# Mutating a nanobody against a GrdX family protein

The starting design is a 113-residue nanobody that sits across a helix and a neighboring strand of its target, a GrdX family protein from Proteinivorax.

Target sequence: MEKIIITNNSKVNDFFVKECDKENVNLKFVDSLPEVLLTARDKIHEGYKLVNHPLASSIKPYKNLFKTVVVTQSDKNLDYFSLSVMEAAINKSKDFEKDVFITPQIEEDYKLIDLEMFKGCLK

Starting design: DVQLQASGGGSVQAGGSLRLSCVASQNILSFGGMGWYRQVPGSQRERVALISRTKTYYAGSVEGRFTISRDNAKNSIYLQMNNLKPEDSAVYYCRAQVDRSYWGQGTQVTVSS

This is the structural model for those sequences.
Amino acid sequence: MEKIIITNNSKVNDFFVKECDKENVNLKFVDSLPEVLLTARDKIHEGYKLVNHPLASSIKPYKNLFKTVVVTQSDKNLDYFSLSVMEAAINKSKDFEKDVFITPQIEEDYKLIDLEMFKGCLK
Amino acid sequence: DVQLQASGGGSVQAGGSLRLSCVASQNILSFGGMGWYRQVPGSQRERVALISRTKTYYAGSVEGRFTISRDNAKNSIYLQMNNLKPEDSAVYYCRAQVDRSYWGQGTQVTVSS
Repeated sequence: MEKIIITNNSKVNDFFVKECDKENVNLKFVDSLPEVLLTARDKIHEGYKLVNHPLASSIKPYKNLFKTVVVTQSDKNLDYFSLSVMEAAINKSKDFEKDVFITPQIEEDYKLIDLEMFKGCLK
Repeated sequence: DVQLQASGGGSVQAGGSLRLSCVASQNILSFGGMGWYRQVPGSQRERVALISRTKTYYAGSVEGRFTISRDNAKNSIYLQMNNLKPEDSAVYYCRAQVDRSYWGQGTQVTVSS
């Protein structure tokens, strides 16, 4: 069953390239959180479903701009549950703070948090 | 759909050099990873060199002799192969990982002693 990792997080990209060598797992890199969410929604329209919730563990979603969403092939033409989750996440992302000043250390911490959550959803 | 065209193979004597090229049909900035693999008849393909957005990785047997690089403006990756040995003889394939895995057709490298 094919899986696609959609991420703006270079730490997830580096981990994938080094540690993952499976024909059925692929990674698409994008430059921003909105692109992660929109790309994941588009894959759901192509017959995929969510493996993880795009904002599930984010009790403070307005601060961490690094996100990894994993989708897998669905047995349905369109998984309506995944679509509704992604549309809600996209709408909620409009409330994220823009132009937030983030030190390099905080940026690394946010990337590491997203990486560890991503590793947890691979199982 | 992504198409990959590998080129630059050929015959060289041991100790020689070759540079392989792989050109993608679209912008490689969104690719999750690219790399070079090689296969000898009767064996499984093996990883040679991989490149992410920020890092490169090499098989132990080629480290120090081979260098992978990318040129985003040309949608290409390269494999510079120096100090070639007869055991480097294989068909070399480039691979791109985007929403699925794509493979080039391969280019033959032959190293004679």

Numbering runs sequentially along each chain, not by an antibody scheme. The binder's CDR1 and CDR3 make backbone hydrogen bonds to the target strand at L27 and F29, while CDR2 covers the helix around D14, V17 and K18. Binder R47 and R95 form salt bridges with target loop residue D21.

Every structure and outcome here is a computed view of the interface, and none was measured in a lab. Each mutant is compared with the current lead, initially the starting design.

## I51P and Y57M

Binder I51 grazes target V17, while Y57 lies against V17 and K18 and hydrogen-bonds to the D14 backbone. What do proline and methionine do here?

The mutant ranks worse and cannot be placed reliably. Proline may distort CDR2, and methionine lacks tyrosine's ring and hydroxyl.

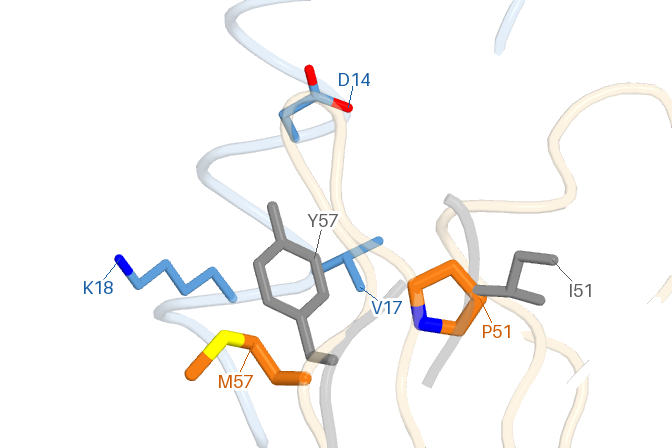
Y57M and I51P laid onto the earlier pose near target D14, V17 and K18, with old side chains gray, new ones orange and target residues blue. Here and below, any dashes link polar atoms that lie close in one sampled model; a bond that most other predictions lack is treated as absent in the text.

## T54N and D99E

Binder T54 hydrogen-bonds to target D14, and D99 forms a salt bridge with target K43. How do chemically similar replacements fare?

Predicted affinity falls, and the pose is uncertain. Since polarity and charge are preserved, side-chain length or shape may matter at one or both sites.

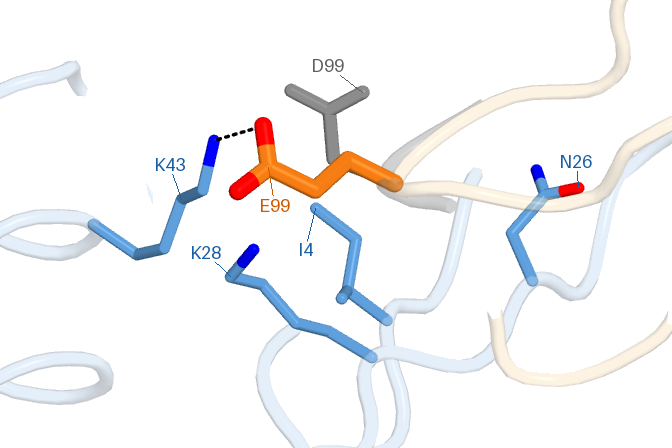
D99E beside target I4, N26, K28 and K43.

## G32H and V98I

Binder G32 and V98 both bond through their backbones to target L27, and G32 also to N13. What follows from enlarging them?

The result is a predicted loss, with no dependable pose. Histidine may crowd a spot where glycine lets the chains approach closely, though isoleucine could also contribute.

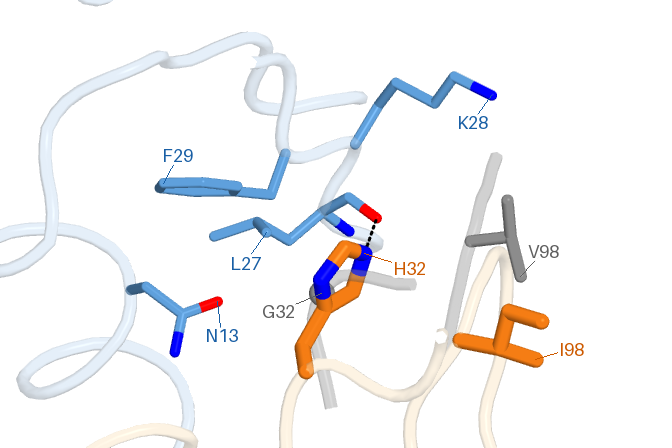
G32H and V98I with target N13, L27, K28 and F29.

## R53D and K55M

Binder R53 pairs with target D31, rests on F29 and bonds through its backbone to N13, while K55 leans on target D14. What happens without these positive charges?

The mutations are predicted to impair binding, and the new contacts are unclear. Aspartate facing target D31 plausibly turns attraction into repulsion.

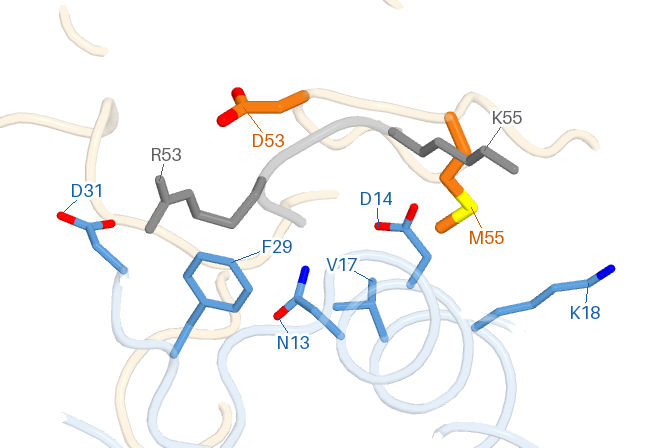
K55M and R53D near target N13, D14, F29 and D31.

## Y57E and R95Y

Binder Y57 covers target V17 and K18, and R95 forms a salt bridge with target D21. How does the mutant compare?

It is expected to be a weaker binder, and its placement is unresolved. Glutamate is probably a poor cover for valine, and tyrosine cannot replace arginine's charge.

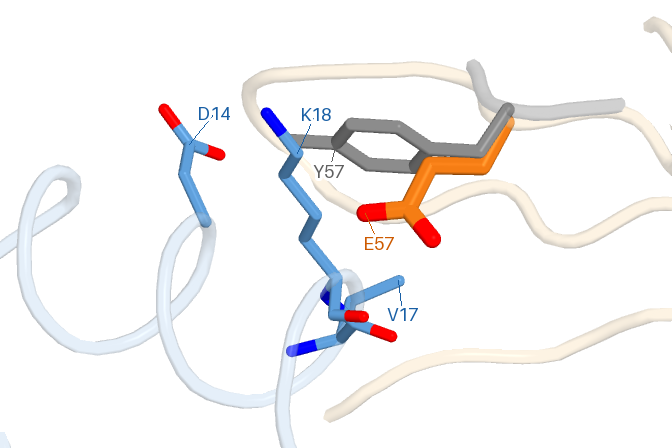
Y57E laid onto the earlier pose beside target D14, V17 and K18.

## R95S and S101A

Binder R95 pairs with target D21, while the S101 backbone bonds to target N26. What comes of shrinking both?

This mutant ranks worse, without a trustworthy pose. Alanine can still make a backbone bond, so losing arginine is the likelier cause.

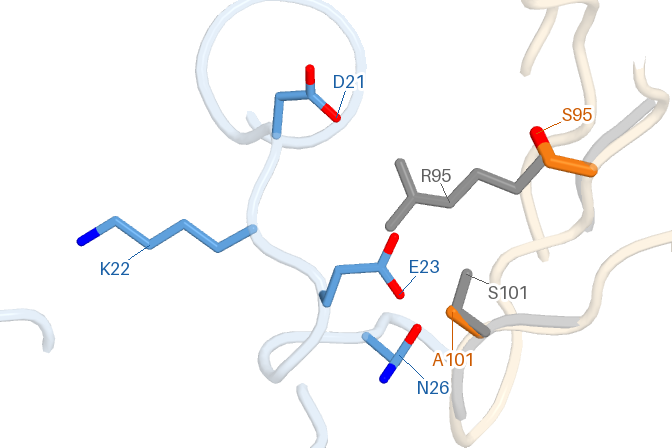
S101A and R95S laid onto the earlier pose near target D21, K22, E23 and N26.

## T54H and D99S

Binder T54 bonds to target D14, and D99 pairs with target K43. What is the effect of histidine and serine?

Predicted affinity drops, and no clear pose emerges. Serine gives up the charge that suits K43, and histidine may fit poorly beside D14.

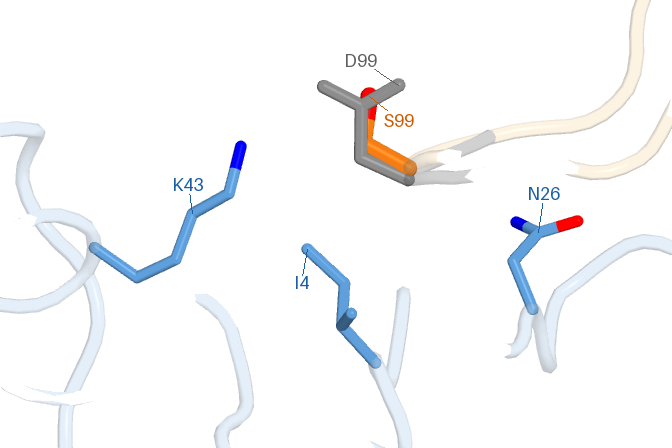
D99S with target I4, N26 and K43.

## T54R and D99E

Here binder T54, the partner of target D14, becomes positive, while D99 keeps its charge opposite target K43. How does this pairing rank?

It ranks worse, again with an uncertain pose. Complementary charges alone seem insufficient, perhaps because the longer side chains overshoot their partners.

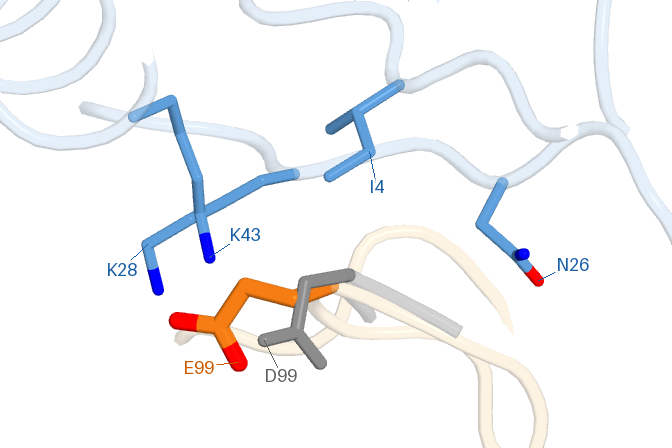
D99E near target I4, N26, K28 and K43.

## Q97N and V98T

Binder Q97 rests against target F16, and V98 pairs backbone to backbone with target L27. What do a shorter amide and a new hydroxyl bring?

They bring a large predicted gain, and the mutant becomes the current lead. N97 keeps the F16 contact, touches N26, and hydrogen-bonds to N26 and the L27 backbone. T98 retains its backbone bond. Elsewhere, binder D99 settles against K43, while R53 loses its bond to N13. The shorter amide may fit the strand better, although its effect cannot be separated from threonine's.

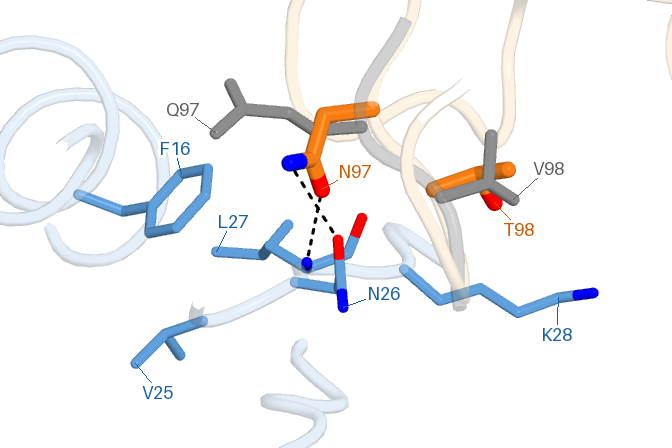
Q97N and V98T among target F16, N26, L27 and K28.

## S30T and T98G

Binder S30 and T98 make backbone bonds to target F29 and L27, respectively. What happens when their side chains change?

Predicted affinity falls. Both bonds survive and binder R53 regains its bond to N13, so the contacts do not explain the loss. Glycine might make CDR3 too flexible.

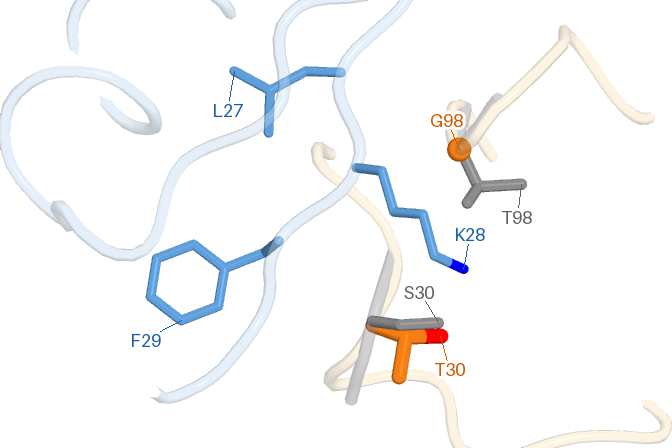
T98G and S30T along target L27, K28 and F29.

## G33A and N97I

Binder G33 brushes target V17, while N97 touches target F16 and hydrogen-bonds to N26 and L27. How do more hydrophobic residues fare?

The mutant ranks better and takes over as the current lead. A33 still only brushes V17, and I97 lies against F16 and N26 without asparagine's hydrogen bonds. The backbone bond to F29 passes from binder S30 to F31, and G32 loses its bonds to N13 and L27. In the framework, R45 gains a salt bridge with target E23, and R47 bonds to the V17 backbone. Shape may matter more than polarity at position 97, but either mutation could drive this rearrangement.

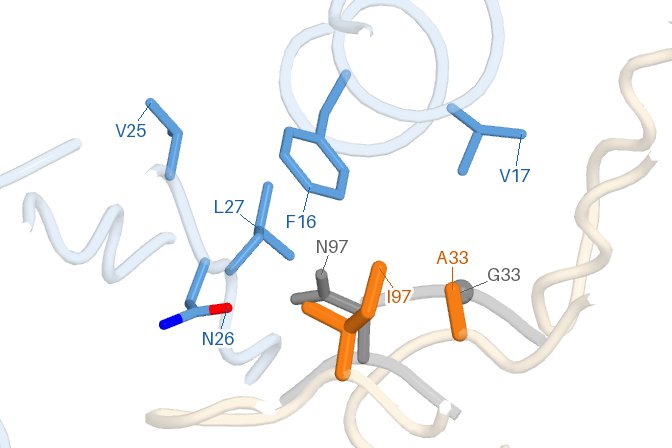
N97I and G33A near target F16, V17, N26 and L27.

## F31N and K55M

The backbone of binder F31 bonds to target F29, and K55 now stretches over target D14, V17 and K18. What do asparagine and methionine change?

Predicted affinity falls sharply. The pose shifts, leaving N31 faintly touching target M117 and M55 just reaching L112 and E116, while binder D99 loses contact with K28. The phenyl ring may help shape CDR1, though K55M also appeared in an earlier loss.

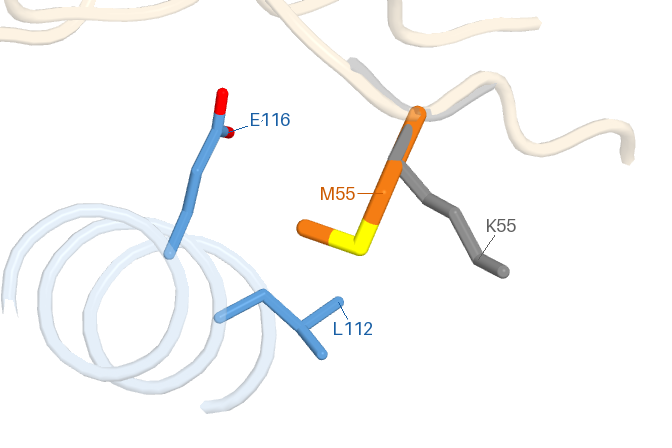
K55M near target L112 and E116, with the old binder laid onto the new pose.

## F31L and A33S

Binder F31 bonds to the backbone of target F29, and A33 skims target V17. How do leucine and serine compare?

They are predicted to impair binding. L31 has no consistent target contact, and S33 only grazes F16 and V17. Binder K55 leaves V17 and K18, D99 trades K28 for I4, and S101 regains its bond to N26. Hydrophobicity alone may not hold position 31 in place, or serine may suit its nonpolar neighbors poorly.

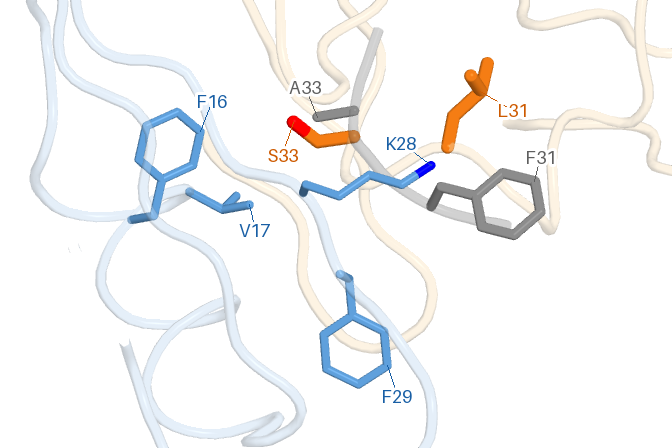
F31L and A33S with target F16, V17, K28 and F29.

## F31Y and T54K

Binder F31 makes its backbone bond to target F29, and T54 hydrogen-bonds to target D14. What follows from adding a hydroxyl and a positive charge?

A large predicted loss follows. Y31 keeps the backbone bond, but K54 scarcely contacts D14. The missing hydrogen bond is a plausible cause, consistent with the other T54 mutants, although tyrosine may carry its own cost.

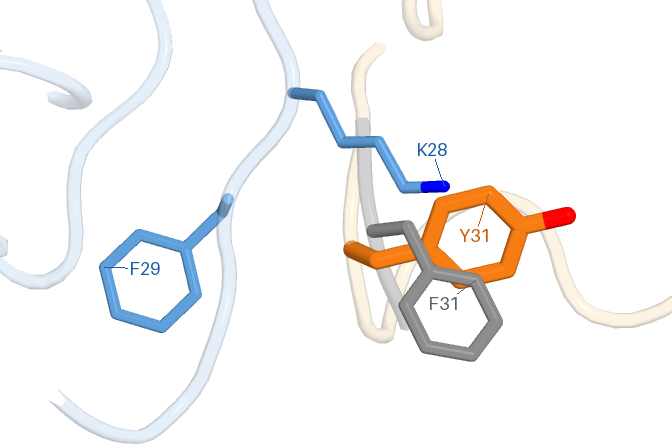
F31Y beside target K28 and F29.

## I97L and D99V

Binder I97 sits against target F16 and N26, while D99 touches target K28 and pairs with K43. Where do leucine and valine leave the design?

It ranks far worse and has no reliable pose. Valine removes a negative charge beside target lysines, which probably hurts, and leucine's different branching may add to the loss.

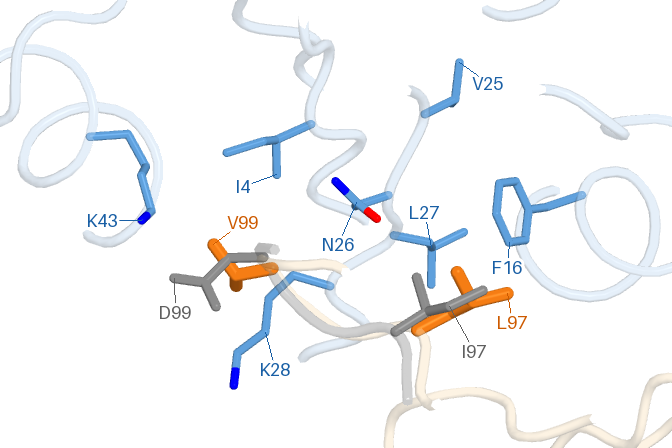
D99V and I97L among target F16, N26, K28 and K43.

## S30V and K55S

Binder S30 now only grazes target F29, and K55 spans target D14, V17 and K18. What do valine and serine do?

Predicted affinity rises, making this the current lead. V30 has no stable target contact, while S55 touches D14 and hydrogen-bonds to it. Binder G32 and S101 regain their backbone bonds to N13 and N26, as F31 loses its bond to F29. A short hydroxyl side chain seems to suit D14, though valine may help indirectly.

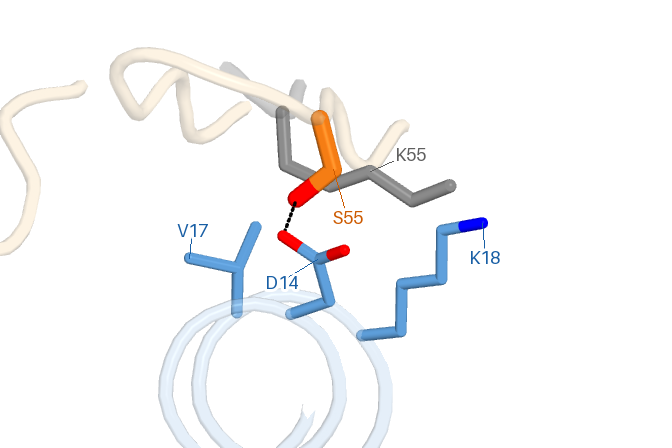
K55S beside target D14, V17 and K18.

## The resulting design

The best design carries S30V, G33A, K55S, Q97I and V98T. It ranks far better than the start, and its interface is predicted with confidence.

Final sequence: DVQLQASGGGSVQAGGSLRLSCVASQNILVFGAMGWYRQVPGSQRERVALISRTSTYYAGSVEGRFTISRDNAKNSIYLQMNNLKPEDSAVYYCRAITDRSYWGQGTQVTVSS

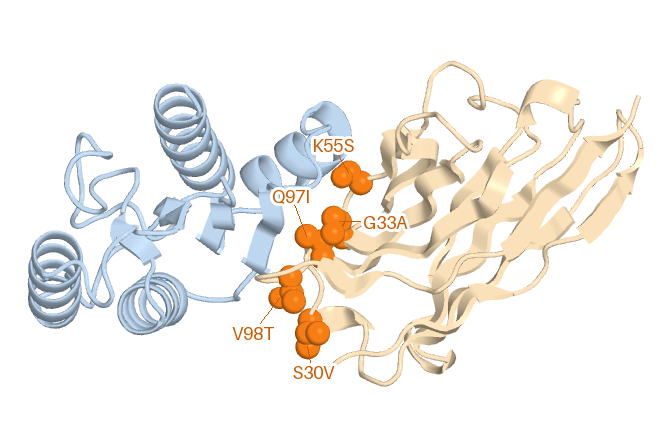
The whole final complex, with the target pale blue, the binder pale orange and side chains that differ from the start as orange spheres.

## What this target wants from a binder

Because the mutations come in pairs, preferences at single positions are inferences. Along the target strand, the predictions favor a compact residue at binder position 97, isoleucine or asparagine, fitted against F16 and N26. They also favor backbone pairing from T98 to target L27, and aspartate at 99 facing target K28 and K43.

On the helix, they favor small hydroxyl side chains at binder 54 and 55 for target D14, with L50 and Y57 covering V17. Nearby, the favored designs keep binder F31, a glycine at 32, and R53 against target F29. Binder arginines 45, 47 and 95 meet the acidic target loop around D21 and E23.

The predictions disfavor mutants that enlarge binder G32 or T54, lengthen or neutralize D99, or replace F31, R53, Y57 or R95. The same goes for those with proline at 51, methionine at 55 or glycine at 98.